The target is an XkdX family protein from Paenibacillus.

Target sequence: MANLPFLVSTYARNITMFGNERLTPRDGFKGIPESYRSDVKSYAARNYDYDELDRALDKGWISRQELDDIMALKTEADPIIKLAT

Starting nanobody, numbered sequentially along the chain: QVQLVESGGGLVQAGGSLRLSCAASGSDLSDMRVGWYRQAPGKQRELVAAILAKSYAAYGDFVKGRFTISRGNAKNTVYLQMNSLSVEDTAVYYCAAGYKEDPYNPELYWGQGTQVTVSS

Predicted starting complex, target first:
């Protein structure tokens, strides 16, 4: 049951960049199919910078927990967090 | 070339506080994600705190709410406020910074380090 990539990117953009035009800002990821939520968070972690993601919280478009989930994914790959030798 | 200089280290009694500063030249730290690290003798360097966005920071598990990373009101400085220090916090503390927009070869620029020594 692979998620459709264009929906993954569309959901990510609508939630984090436009304030969830399909969903209320308070609904965040709850307004998309549950099977998409993990892939959408991963897409956001890879494709949006720290300031854009922080802004989504500041605007009320995502919850603190949702931001923390995305940031955990993004920071796992970031050399400032995961030092290379 | 970005240059980072730490300051504010020294000798402090257990339970005391210190504020470390990381001053930059050659680039604007507001364009960079900035981290504080520490290395005690015989141990690997470990993350203390990183400020990743205007108001988003991450901390090492050992910090337990005792330390706070922040950007200064004056541009180009990042601080580490360290409270409730214990002997286990004795180490050389380093700052490092990397551009937020470097996806291929993320390069970290490192300071020289500042010694923090906590006496019992």
């Amino acid at each position: 049951m692979a998620n459709l990539p264009f929906l993954v990117s569309t959901y990510a953009r609508n939630i984090t960049m436009f304030g969830n035009e399909r969903l209320t800002p308070r609904d965040g990821f709850k307004g998309i199919p549950e099977s998409y939520r993990s892939d959408v968070k991963s897409y956001a972690a890879r494709n949006y910078d720290y300031d854009e993601l922080d802004r989504a919280l500041d605007k009320g478009w995502i919850s603190r927990q949702e931001l923390d989930d995305i940031m955990a994914l993004k920071t796992e790959a970031d050399p400032i967090i995961k030092l290379a030798t | 070339q970005v240059q980072l200089v730490e300051s504010g280290g020294g000798l402090v009694q257990a339970g005391g506080s210190l504020r470390l500063s990381c001053a930059a030249s050659g680039s604007d730290l507001s364009d960079m994600r900035v981290g504080w690290y520490r290395q005690a003798p015989g141990k690997q360097r470990e993350l203390v705190a990183a400020i990743l966005a205007k108001s988003y920071a991450a901390y090492g598990d050992f910090v337990k709410g005792r330390f706070t990373i922040s950007r200064g009101n004056a541009k180009n400085t990042v601080y580490l406020q360290m409270n409730s220090l214990s002997v286990e916090d004795t180490a050389v503390y380093y700052c490092a910074a990397g551009y937020k927009e470097d996806p291929y070869n993320p390069e970290l620029y490192w300071g020289q380090g500042t010694q923090v020594t906590v006496s019992s």

All structures and binding effects here are computed, and only experiment could confirm them.

The first round makes the swap R33→I in the binder's CDR1, and the predicted effect is negative. The arginine forms a salt bridge with target D78 and lies against Y50 and I80, whereas the isoleucine variant cannot be placed reliably. A short hydrocarbon probably lacks the reach and charge this site suits. The starting design remains the reference, the best design so far.

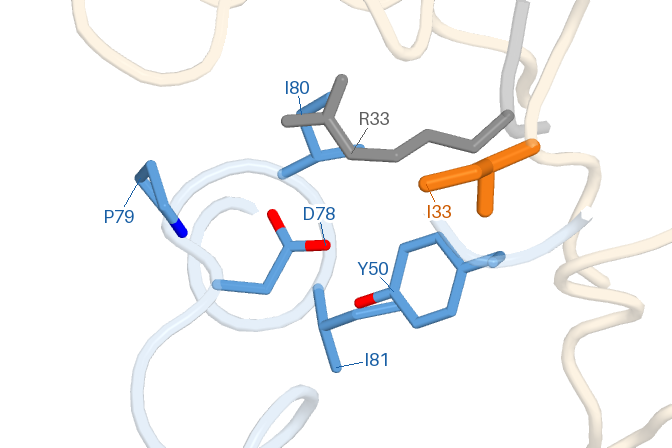
R33→I is shown with the old side chain in gray, the new one in orange, and target Y50, D78, P79, I80 and I81 in blue. The close-ups each come from a single predicted structure, whose polar contacts are dashed; some don't hold up in repeat predictions, and the text doesn't count them.

L52→I, in CDR2, also has a negative predicted effect. Leucine rests against target Y50, but with isoleucine no dependable binding arrangement emerges. Since the two are equal in size and similarly hydrophobic, the likely cause is shape: isoleucine branches closer to the backbone.

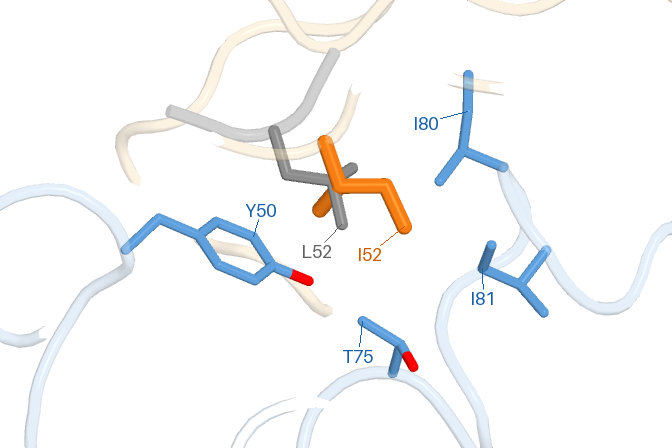
L52→I appears beside target Y50, T75, I80 and I81.

For K100→N, in CDR3, the prediction is negative. Lysine pairs with the carboxylate of target D51, and the asparagine variant has an uncertain position on the target. The short, neutral amide presumably gives up the salt bridge without offering anything in exchange.

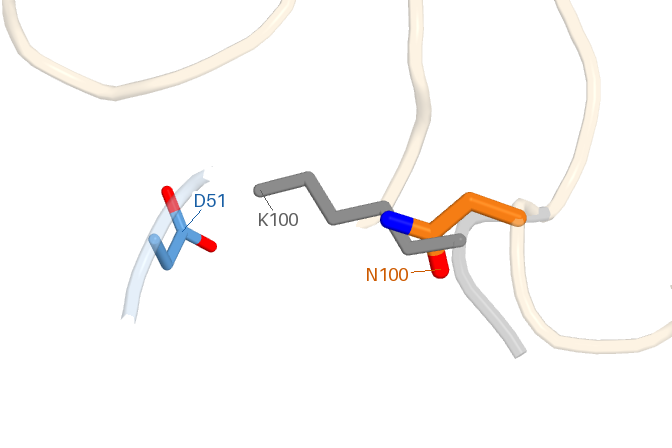
K100→N is drawn with target D51.

The next round tries A50→F in the binder's CDR2, with a neutral predicted effect. Alanine only grazes target I81, while phenylalanine sits against it. Nearby, binder R33 gains a salt bridge to target D51, and binder A53 a backbone hydrogen bond to target D54, but both lose contact with target Y50. Such gains and losses may cancel, and the swap is not kept.

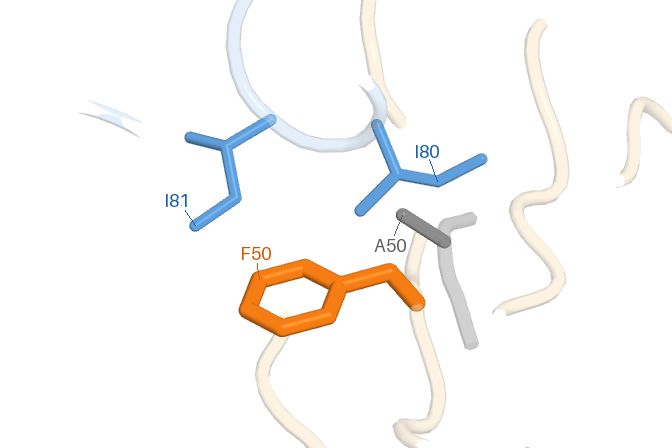
Binder swap A50→F is shown near target I80 and I81.

V34→D, in CDR1, leaves predicted binding about the same. Valine has only a marginal contact with target I80, and aspartate has no lasting one. The binder shifts, so that its R33 lets go of target D78 and I80, while its S55 gains a backbone hydrogen bond to target R64 and its P106 meets target I80. This looks like an even trade, and the reference stands.

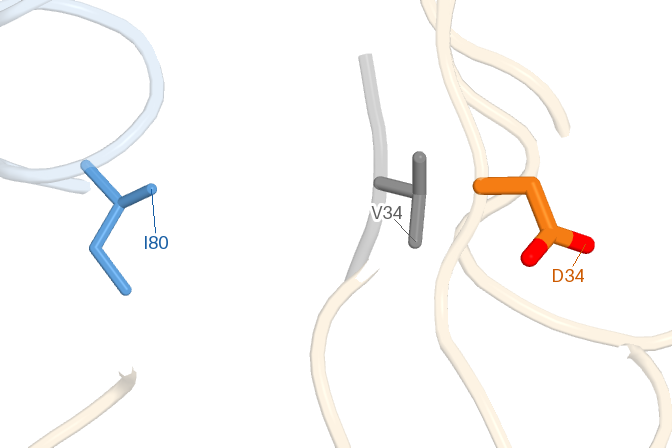
V34→D is pictured with target I80.

With R33→H, the predicted effect is strongly negative. In place of arginine's contacts with target Y50, D78 and I80, there is no trustworthy model of the complex. Histidine is shorter and mostly uncharged, so, like isoleucine, it is probably a poor partner for D78. The contacts do not explain why it costs more than isoleucine.

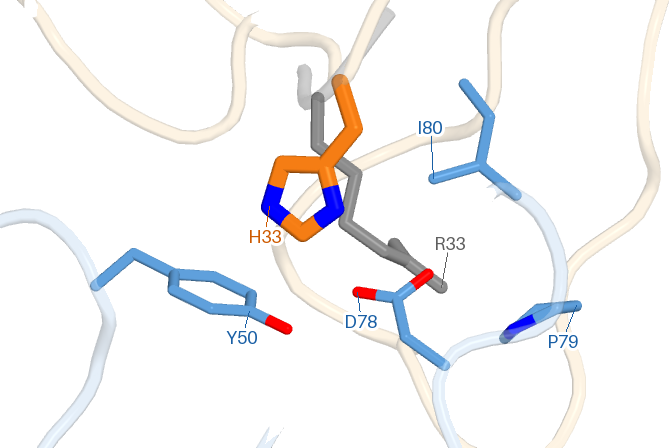
R33→H is seen among target Y50, D78, P79 and I80.

L52→F has a positive predicted effect and becomes the reference. Where leucine touches only target Y50, phenylalanine also reaches T75, I80 and I81. Its broad ring seems to span the space between the tyrosine and the isoleucines, covering more nonpolar surface. Elsewhere, binder Y104 and L108 gain contact with target A77 and L83, respectively, while binder R33 and L47 give up some packing.

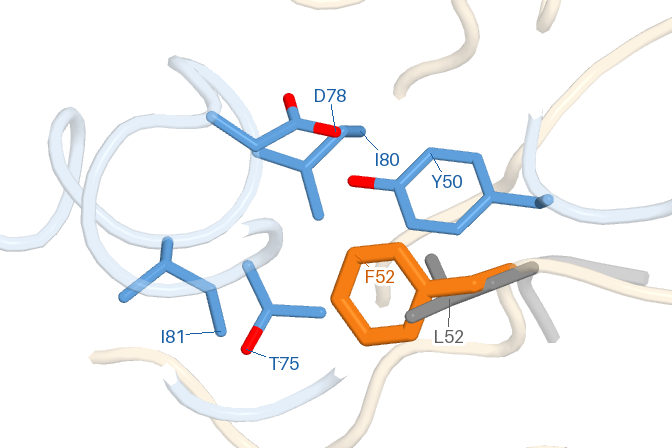
L52→F is shown with target Y50, T75, D78, I80 and I81.

On this background, the CDR3 swap L108→F is neutral in the prediction. Both side chains lie against target P79, I80 and L83, although a few contacts change elsewhere. Leucine apparently covers this hydrophobic patch well enough, and it stays.

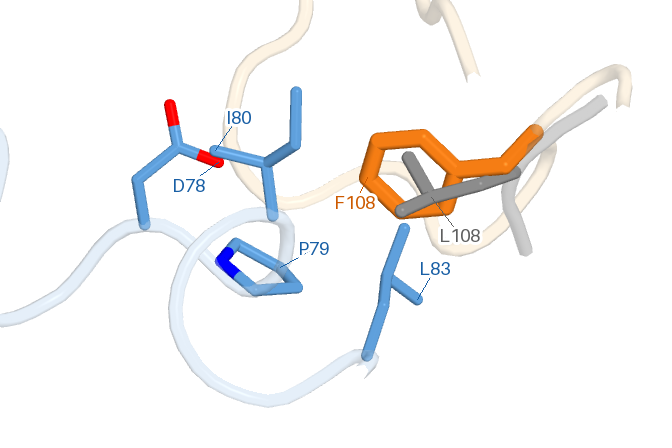
L108→F appears next to target D78, P79, I80 and L83.

The following round makes A53→S in CDR2, and the predicted effect is positive. Alanine merely rests against target Y50 and D54, whereas serine donates a hydrogen bond to D54. Its binder neighbor K54 gains a backbone hydrogen bond to target D54 and a salt bridge to D58, and binder F52 now touches target D78. A small hydroxyl suits this acidic stretch of helix and may help seat the whole loop. The reference now carries F52 and S53.

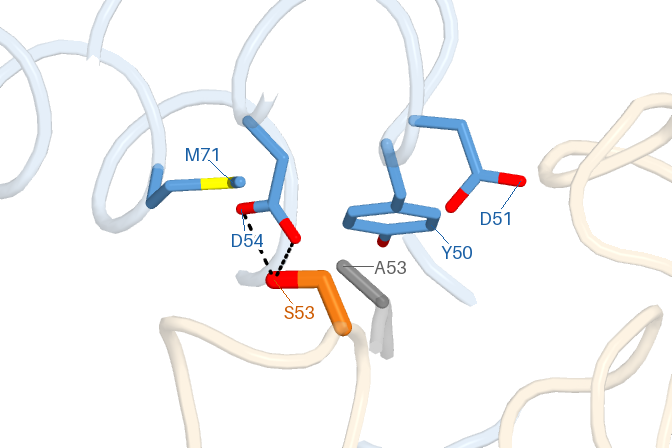
A53→S is drawn with target Y50, D51, D54 and M71.

Y56→L, further along CDR2, brings a large negative predicted effect. Tyrosine lies across target D68, M71 and T75; leucine keeps M71 but otherwise contacts D54 and L67. The salt bridge from binder K54 to target D58 disappears, as does the backbone hydrogen bond from binder S55 to target R64. The long aromatic side chain may therefore brace the loop as well as cover the helix.

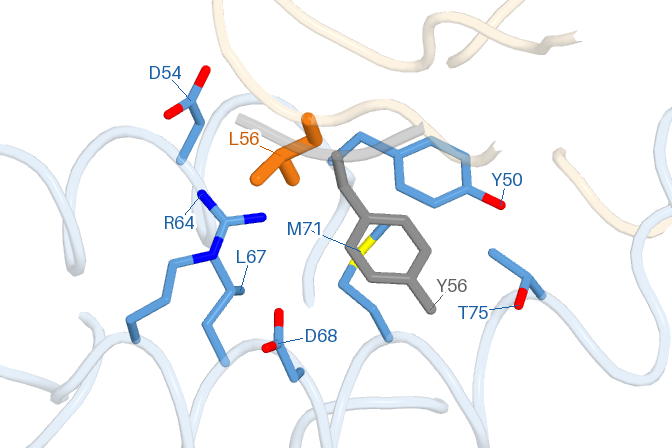
Y56→L is shown amid target residues including D54, R64, L67, D68, M71 and T75.

The predicted effect of S55→G is sharply negative. Serine hydrogen-bonds to target D54 through its side chain and makes backbone hydrogen bonds with D54 and R64. The glycine variant finds no convincing fit. Losing the hydroxyl and loosening the backbone could both undermine this polar network.

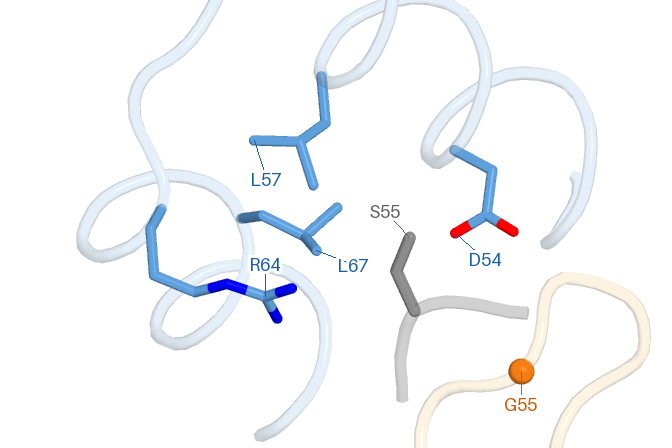
The S55→G variant is laid onto the earlier design's pose, beside target D54, L57, R64 and L67.

Next comes L108→K, whose predicted effect is strongly negative. In the current reference, leucine covers target P79 and I80, while lysine holds no stable contact. Binder Y37 also loses its hydrogen bond to the backbone of target I80, and new packing elsewhere does not compensate. A charged group is probably too costly to strip of water against this nonpolar patch.

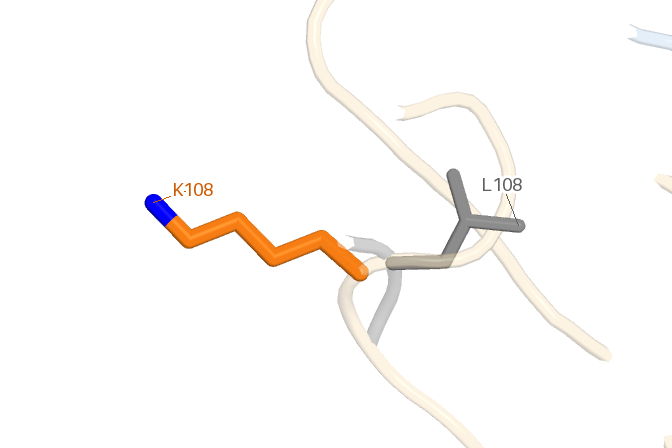
L108→K is shown with the old binder laid onto the new pose and no target residue close enough to draw.

For F52→R, too, the predicted effect is large and negative. Phenylalanine nestles among target Y50, T75, D78, I80 and I81, but the arginine variant has no well-defined placement. Despite the nearby aspartate, the site appears to prefer a flat hydrophobic ring to a flexible cation.

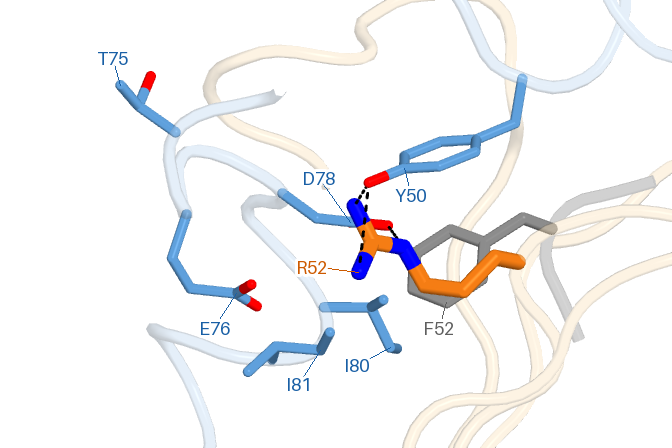
F52→R is pictured among target Y50, T75, E76, D78, I80 and I81.

L108→Q gives a negative predicted effect. Glutamine touches target L83 but abandons leucine's contacts with P79 and I80. The swaps at this position fit a preference for hydrophobicity: leucine and phenylalanine are comparable, a neutral amide is poorer, and a charge is much poorer.

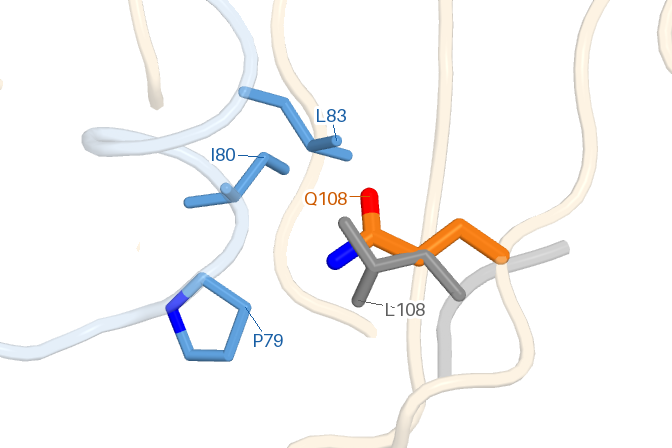
L108→Q appears with target P79, I80 and L83.

In the round that makes K100→Y, the predicted effect is positive. Lysine here lies along target Y50 and forms a salt bridge with D51, while tyrosine retains only the Y50 contact. Packing one aromatic ring against another may be worth more than an ion pair that competes with water. Binder Y56 and Y104 lose touch with target T75 and A77, respectively, so the gain does not seem to come from additional partners. Y100 joins F52 and S53 in the reference.

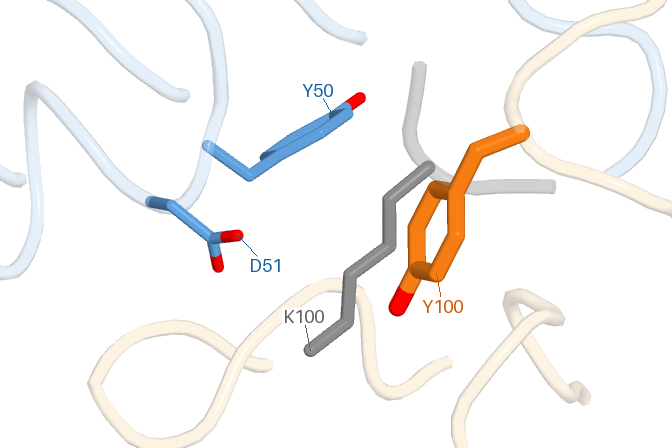
K100→Y is drawn beside target Y50 and D51.

Y100→G is negative in its predicted effect and is not kept. The ring against target Y50 is gone, and glycine makes no persistent contact. Together with the asparagine result, this suggests that the position needs a side chain large enough to reach the target.

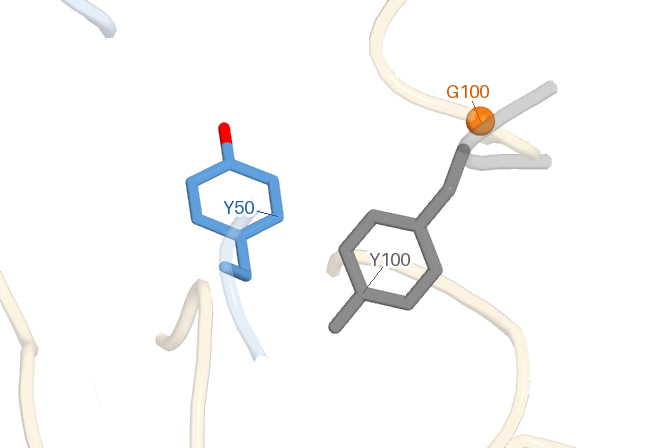
Y100→G is shown with target Y50.

The best design overall is L52→F/A53→S/K100→Y. Its interface is modelled with confidence, and its predicted binding is far better than that of the start.

Final sequence: QVQLVESGGGLVQAGGSLRLSCAASGSDLSDMRVGWYRQAPGKQRELVAAIFSKSYAAYGDFVKGRFTISRGNAKNTVYLQMNSLSVEDTAVYYCAAGYYEDPYNPELYWGQGTQVTVSS

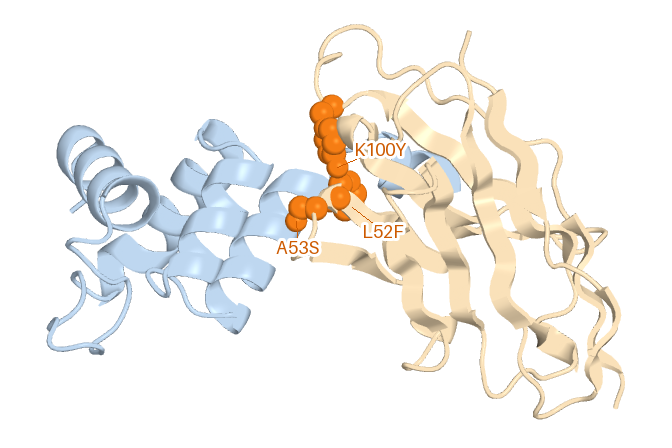
The whole final complex is shown with the target in pale blue, the binder in pale orange, and the side chains from L52→F/A53→S/K100→Y as orange spheres.

Against this target, the predictions favor a binder that combines nonpolar packing with a well-placed polar loop. They call for aromatic side chains at binder positions 52 and 100, with F52 bridging target Y50 and the I80–I81 region and Y100 also resting on Y50. Binder Y56 is preferred over target D68 and M71, and position 108 needs a hydrophobic residue, leucine or phenylalanine, for target P79, I80 and L83.

On the polar side, they favor small hydroxyls at binder positions 53 and 55 for target D54, and arginine at 33 near target D78. The final model also has binder K54 pairing with target D58 and binder Y37 bonding to the backbone of target I80, though neither is tested by a swap. The changes they disfavor are charged or polar residues at binder position 108, isoleucine or arginine at 52, leucine at 56, glycine at 55, and short replacements at 33 or 100.